# Side-chain swaps in an antibody Fv against a Hymenobacter DUF4625 protein

The target was a DUF4625 domain-containing protein from Hymenobacter: MKRRILLSMGLSGLLSVSCQKEEESKEVFLRVKNTSSYQFDSVYVATPGGTHHYGSLRAGQNSAYSAFTEAYSYAYVRVVVNGQRLVWQPIDYVDPTPLQSGNYTYEVNVTDLATSQLSISLAKP

The starting Fv, numbered sequentially along each chain, was: VH: QVQLQQSGDDLVKPGASVKLSCKASGYTFTYYNIDWIKQRPGQGLEWIGRIDPARGKIYYNEIFKGKATLTVDISSSTAYIQLSSLSSEDSAVYFCARSNVITYIISYWGQGTSVTVSS VL: DIQMTQSPASLSASVGETVTITCRTSGDAGDFVAWYQQKQGKSPQLLVYNAEFLRDGVPSRFSGSGSVTQYTLKISSLQPEDFGNYYCQHHLSEVSTFGGGTKVEIK

Predicted complex (target, then binder):
């Protein structure tokens, strides 16, 4: 039963029914997978629909999911490897279609540690 | 080449409204936000608001609610700001600018439109 | 909304000097601070995003740094084309805010 539906009851006039039936947020549950060979000592993700610190994440591992009210195929991602900050920053075009509600994984790799380069891709389960 | 071409300067009377345009070219209009920024003569930058053309979502600086109205016409790749009930405090240069839909970084600016409110 | 307090409001410097402009924030800005340059009569231009990353084409004499509530823009070895106004901005928020600006003038 979901709700958050502002409904009219059809009796003519608008009968709104219940405020706790406000539609549950169309949340997107995001986790991070560390697809690199390095440990991430800190993982941070930001979208227009929220931010989350995932903490440390071992090579090859998935984080827990966190809820975001809006997210996209790409996000701002910051990790720390051996004291070095690496950032994925979408400054150019990204697909502007918001993700539908559901569970998604950002796969994050370190493409060049010496130049602080990350890559990110969206994986579906 | 990304370009934001703004409409020509306006001289308007107090109490009137004006609608300024910002025509985008060199990129797909629905892939980015358009921000509007006010700058009074000799003053700093004041953010007015942001519109997402793909979803129609609009964000306003609270102090501009009721003063500014942001709209877009996707078919002409043009963003608009309408300023209502003009007073001398509205005399300024108005910039449109393109921002990223995720990070909100502003990467390109229009040339600005000067609005002068004079009796 | 995070408020940005920029200092100094103006400074005078000679070509070749190094100057630093500071922006303090009312809360943790999460490193989402950008810096813009505006020359007289022109539109602003992005110099730095995310506190420390230079936009492509910006000379390496510009650098950004900072964290949490204090962010700086440093201009090493000022050139004649660097004189003008500089603004900081908090950018990852539904509502964006600019600092009050810093005018950099030739001494």

All structures and outcomes here are a model's predictions, unverified by experiment.

## Step 1: light D31W/N50I

Light Asp31 formed salt bridges with target Arg78 and Arg85, and light Asn50 hydrogen-bonded to target Tyr76 and Gln89. Predicted binding after both swaps was about equivalent, so the starting Fv remained the working design. Tryptophan lay against both arginines and isoleucine against Tyr76 and Gln89, perhaps offsetting the lost polar bonds.

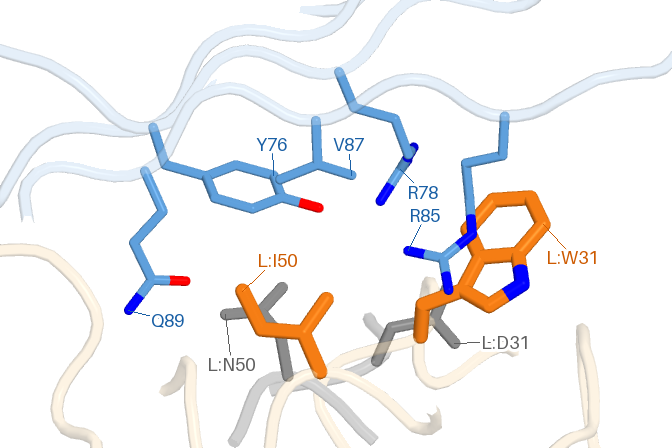
Light D31W/N50I by target Tyr76, Arg78, Arg85 and Gln89, with old side chains gray, new ones orange and the target blue. In every panel, a dashed line is a polar contact in that particular model; the text follows the consensus of the predictions, so the two can differ.

## Step 2: heavy Y32E/T103L, light E52D/L92F

Heavy Tyr32 contacted target Asp92 and the Tyr93 backbone, and heavy Thr103 hydrogen-bonded to the target's Pro90 backbone. Light Glu52 paired with target Arg85, while light Leu92 grazed target Ala46.

These swaps reinforced the predicted interaction and were kept. Heavy Leu103 met Tyr76 and light Phe92 covered Ala46 through Pro48. Light Asp52 retained the salt bridge, while heavy Glu32 made little contact. Added hydrophobic packing may have helped, though no swap was isolated.

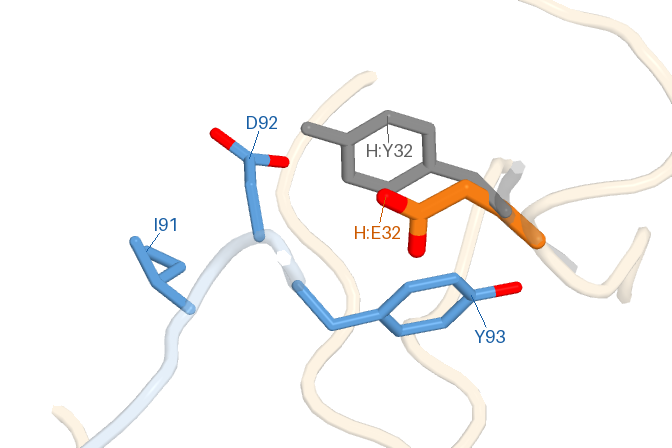
Heavy Y32E by target Ile91, Asp92 and Tyr93.

## Step 3: light D31E

Light Asp31 now paired only with target Arg78. With glutamate there, binding was expected to increase, and the swap was carried forward. The extra methylene probably supplied useful reach, since the carboxylate engaged both Arg78 and Arg85.

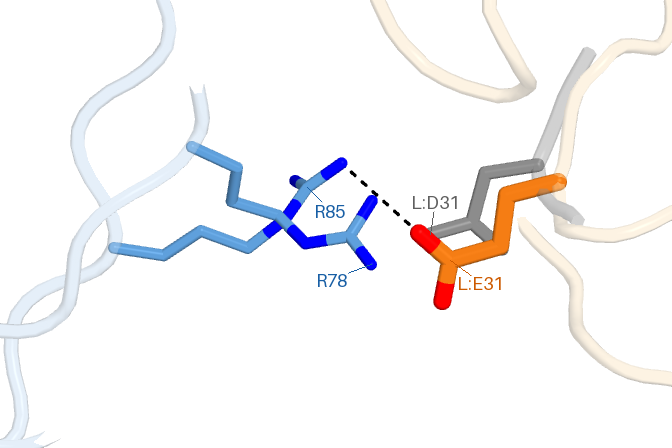
Light D31E by target Arg78 and Arg85.

## Step 4: heavy E32Y/S107A/Y108F, light F92L

Heavy Glu32 sat near the like-charged target Asp92, which heavy Tyr108 brushed. Heavy Ser107 rested on target Ile91, and light Phe92 on target Ala46 through Pro48.

This variant was predicted to bind more strongly and became the working design. Heavy Tyr32 lay against Tyr93 and hydrogen-bonded to its backbone, while the other three new residues made only faint contact. Relief of charge repulsion may have contributed, and the light Phe92 packing was apparently dispensable.

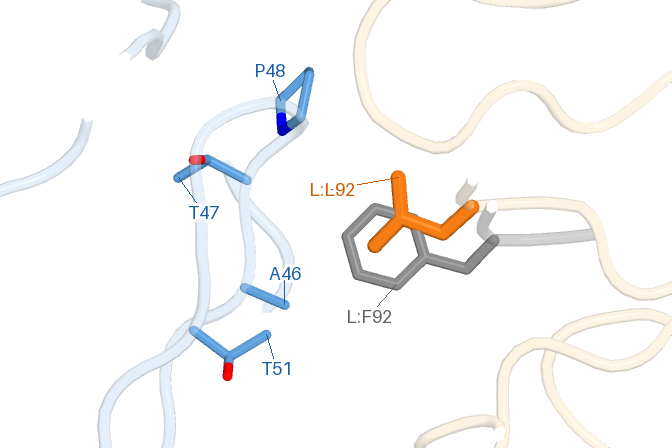
Light F92L by target Ala46, Thr47, Pro48 and Thr51.

## Step 5: heavy Y104H/A107S, light F32I/Y49N

Heavy Tyr104 and Ala107 grazed target Pro48 and Ile91, respectively. Light Phe32 lay on target Ala46 and Tyr76, and light Tyr49 on target Gln89 and Ile91.

Predicted binding was far worse, and the swaps were dropped. The pose shifted, with light Ile32 moving to target Thr51 and light Asn49 only hydrogen-bonding to Gln89. Losing two aromatic rings may have unseated the light chain.

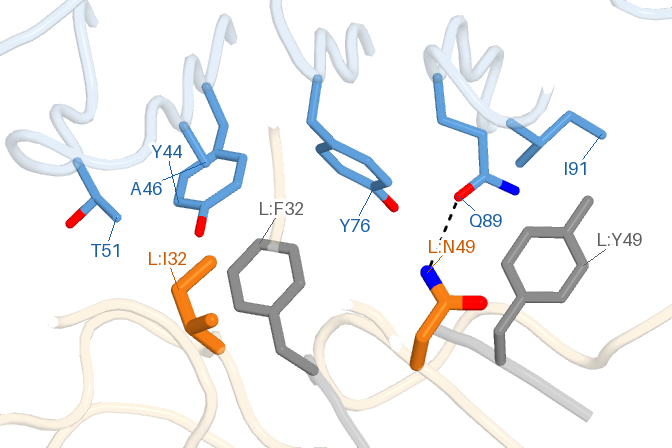
Light F32I/Y49N by target Ala46, Thr51, Tyr76, Gln89 and Ile91.

## Step 6: heavy Y31L/F108L, light E31N/Y49F

Heavy Tyr31 spanned target Val94, Asp95 and Pro96, and heavy Phe108 brushed target Asp92. Light Glu31 bridged target Arg78 and Arg85, while light Tyr49 covered target Gln89 and Ile91.

The swaps severely undermined the modelled interaction and were discarded. Light Phe49 preserved its packing, but heavy Leu31 reached only Pro96, heavy Leu108 lost contact and light Asn31 formed no salt bridge. Thinner coverage of the target's loop could be partly responsible.

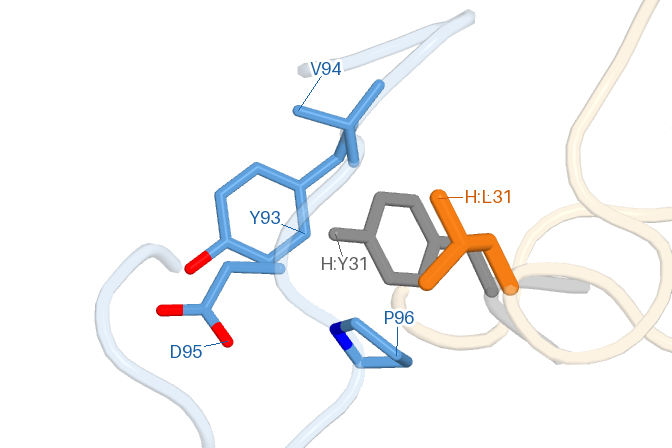
Heavy Y31L by target Tyr93, Val94, Asp95 and Pro96.

## Step 7: light E31M

Light Glu31 still paired with target Arg78 and Arg85. With methionine, binding was expected to stay about level, and glutamate was retained. Methionine only skimmed Arg78, so the salt bridges appeared dispensable. Side-chain length may matter more here than charge.

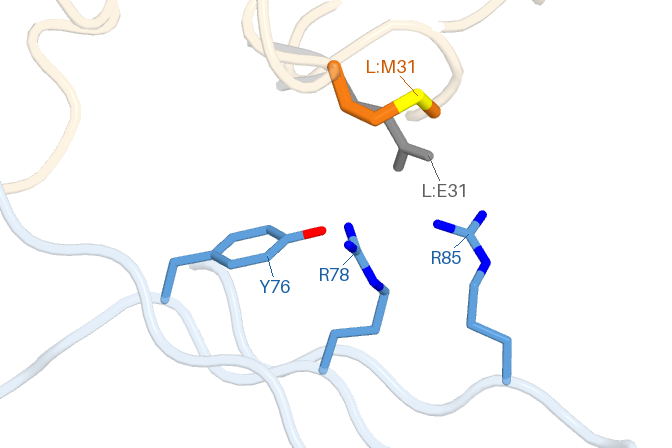
Light E31M by target Tyr76, Arg78 and Arg85.

## Step 8: heavy R98H/A107V, light Y49T/F53N

Heavy Arg98 formed a salt bridge with target Asp92, and heavy Ala107 grazed target Ile91. Light Tyr49 and Phe53 together covered target Val87, Gln89 and Ile91.

This variant's computed binding was much weaker, and it was set aside. Heavy His98 lost Asp92, and heavy Val107 added little. Light Thr49 and Asn53 both hydrogen-bonded to Gln89, probably a poor exchange for covering valine and isoleucine.

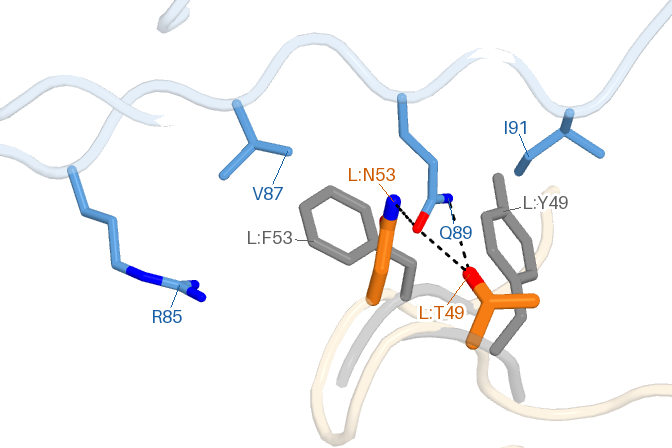
Light Y49T/F53N by target Arg85, Val87, Gln89 and Ile91.

## Step 9: heavy Y32E/F108Y

Heavy Tyr32 packed against target Tyr93 and hydrogen-bonded to its backbone, while heavy Phe108 hardly reached target Asp92.

The pair was predicted to bind better and was adopted. Heavy Glu32 kept the backbone bond, and heavy Tyr108 both packed against Asp92 and hydrogen-bonded to it, plausibly through the restored hydroxyl. Both swaps reversed parts of step 4, so their value may depend on the surrounding residues.

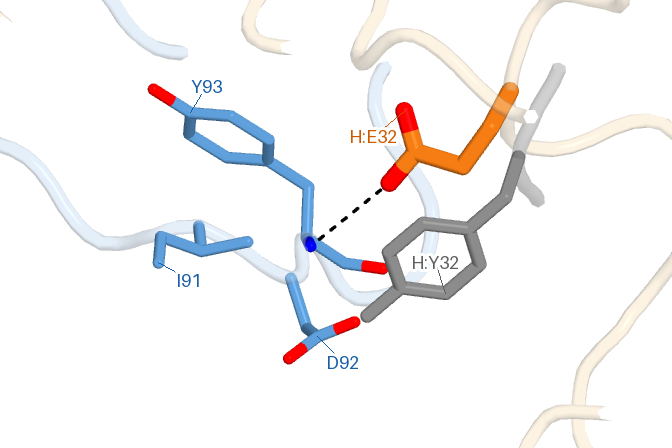
Heavy Y32E by target Ile91, Asp92 and Tyr93.

## Step 10: light Y49M

Light Tyr49, a framework residue, rested on target Ile91. Methionine sharply weakened the predicted interaction and was rejected. It touched both Gln89 and Ile91, but heavy Tyr31 and Asn100 lost packing along target Tyr93 through Asp95. Tyrosine may therefore help position the whole Fv.

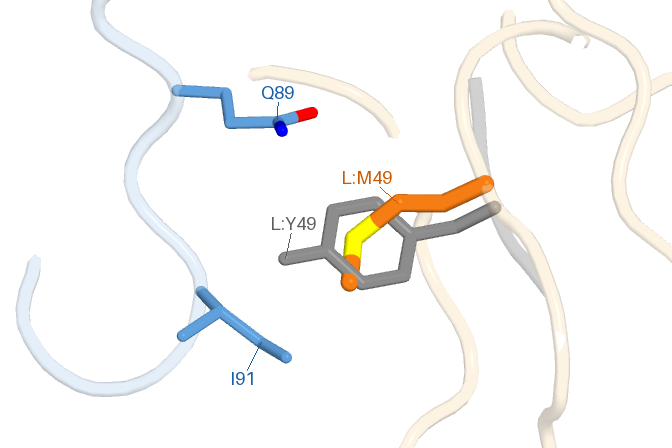
Light Y49M by target Gln89 and Ile91.

## Step 11: heavy I58N/I102L

Heavy Ile58 had no lasting target contact, whereas heavy Ile102 nestled among target Tyr72, Tyr74, Ala75 and Tyr93.

Binding was expected to fall steeply, so neither swap was kept. Heavy Leu102 held only Tyr74 and Ala75, suggesting that this aromatic cluster suits isoleucine's β-branched shape. Heavy Asn58 stayed off the target but could have acted indirectly.

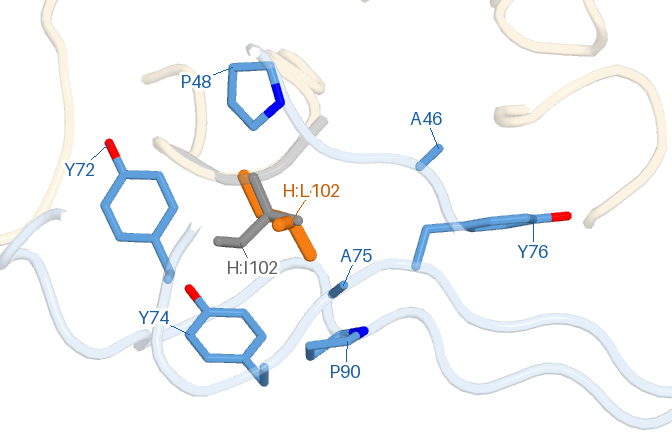
Heavy I102L by target Tyr72, Tyr74 and Ala75.

## Step 12: heavy R98F, light G30F

Heavy Arg98 paired with target Asp92, and light Gly30 made no consistent contact. The variant was predicted to bind far more weakly and was dropped. Heavy Phe98 left Asp92, while light Phe30 merely brushed target Tyr44 and Arg78. Losing arginine probably hurt, though replacing glycine could also have strained the light-chain loop.

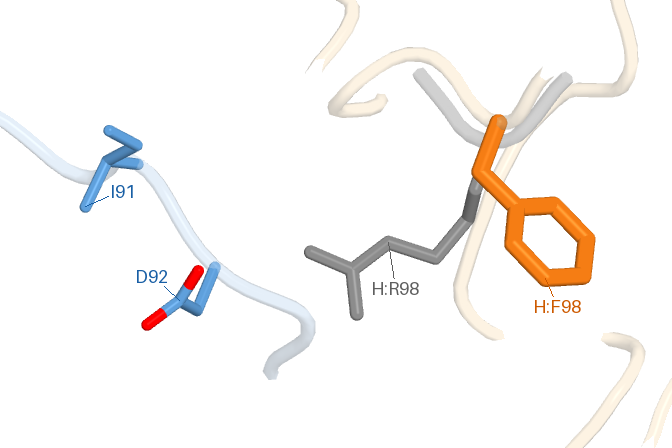
Heavy R98F by target Ile91 and Asp92.

## Step 13: heavy Y31F, light F32Y

Heavy Tyr31 lay along target Val94 through Pro96, and light Phe32 against target Ala46 and Tyr76. Predicted binding was far worse, leaving the working design unchanged. The model found no reliable placement for this Fv, so contacts could not show whether removing one hydroxyl or adding the other was responsible.

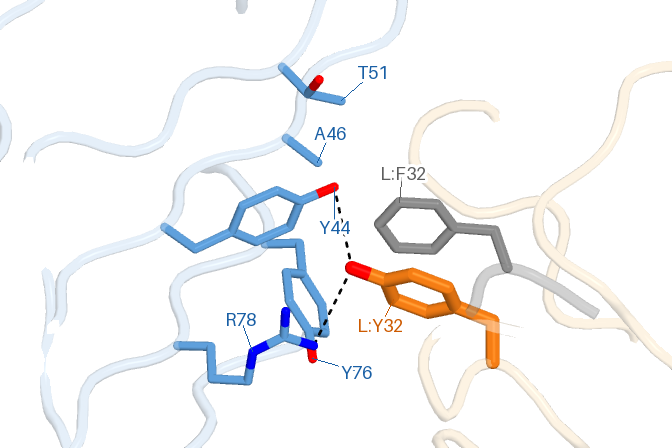
Light F32Y by target Tyr44, Ala46, Thr51 and Tyr76.

## Step 14: heavy R98K

Heavy Arg98 still held its salt bridge to target Asp92. Lysine undermined the predicted interaction and was not kept. The bridge survived, but heavy Tyr108 lost its packing on Asp92 and heavy Glu32 sat close to that acid. Arginine's broad guanidinium may organize this site in a way that charge alone cannot.

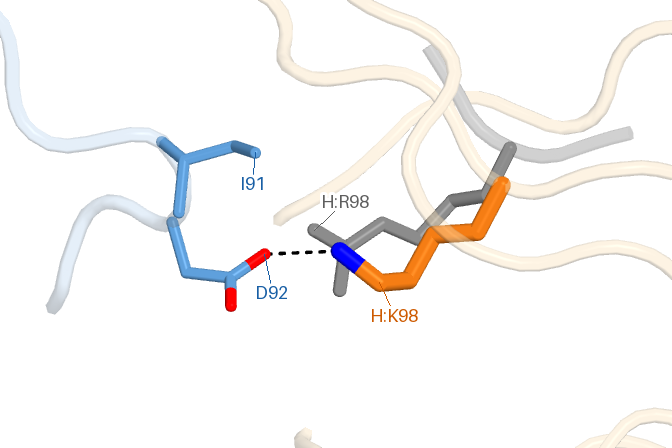
Heavy R98K by target Ile91 and Asp92.

## What the target wants from a binder

The best design came from step 9 and carried heavy Y32E/T103L/S107A and light D31E/E52D. It was predicted to bind far better than the start, with a confidently modelled interface.

Its sequence was: VH: QVQLQQSGDDLVKPGASVKLSCKASGYTFTYENIDWIKQRPGQGLEWIGRIDPARGKIYYNEIFKGKATLTVDISSSTAYIQLSSLSSEDSAVYFCARSNVILYIIAYWGQGTSVTVSS VL: DIQMTQSPASLSASVGETVTITCRTSGDAGEFVAWYQQKQGKSPQLLVYNADFLRDGVPSRFSGSGSVTQYTLKISSLQPEDFGNYYCQHHLSEVSTFGGGTKVEIK

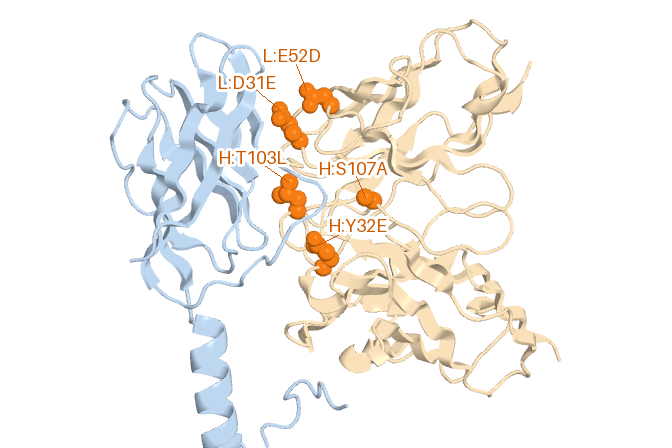
The final complex, with the target pale blue, the binder pale orange and side chains differing from the start as orange spheres.

The predictions favored surrounding target Asp92 with arginine at heavy 98 and tyrosine at heavy 108, and covering target Ile91 with tyrosine at light 49. They also favored isoleucine at heavy 102 among the target's tyrosines, leucine at heavy 103 on target Tyr76, tyrosine at heavy 31 along target Val94 through Pro96, and phenylalanines at light 32 and 53. Acids at light 31 and 52 complemented target Arg78 and Arg85, although methionine served about equally at light 31.

The predictions argued against trading interface aromatics for small polar residues, or assuming that conservative swaps are safe. That evidence was firmest at heavy 98 and light 49, where single swaps lowered predicted binding; most other preferences rested on combined swaps.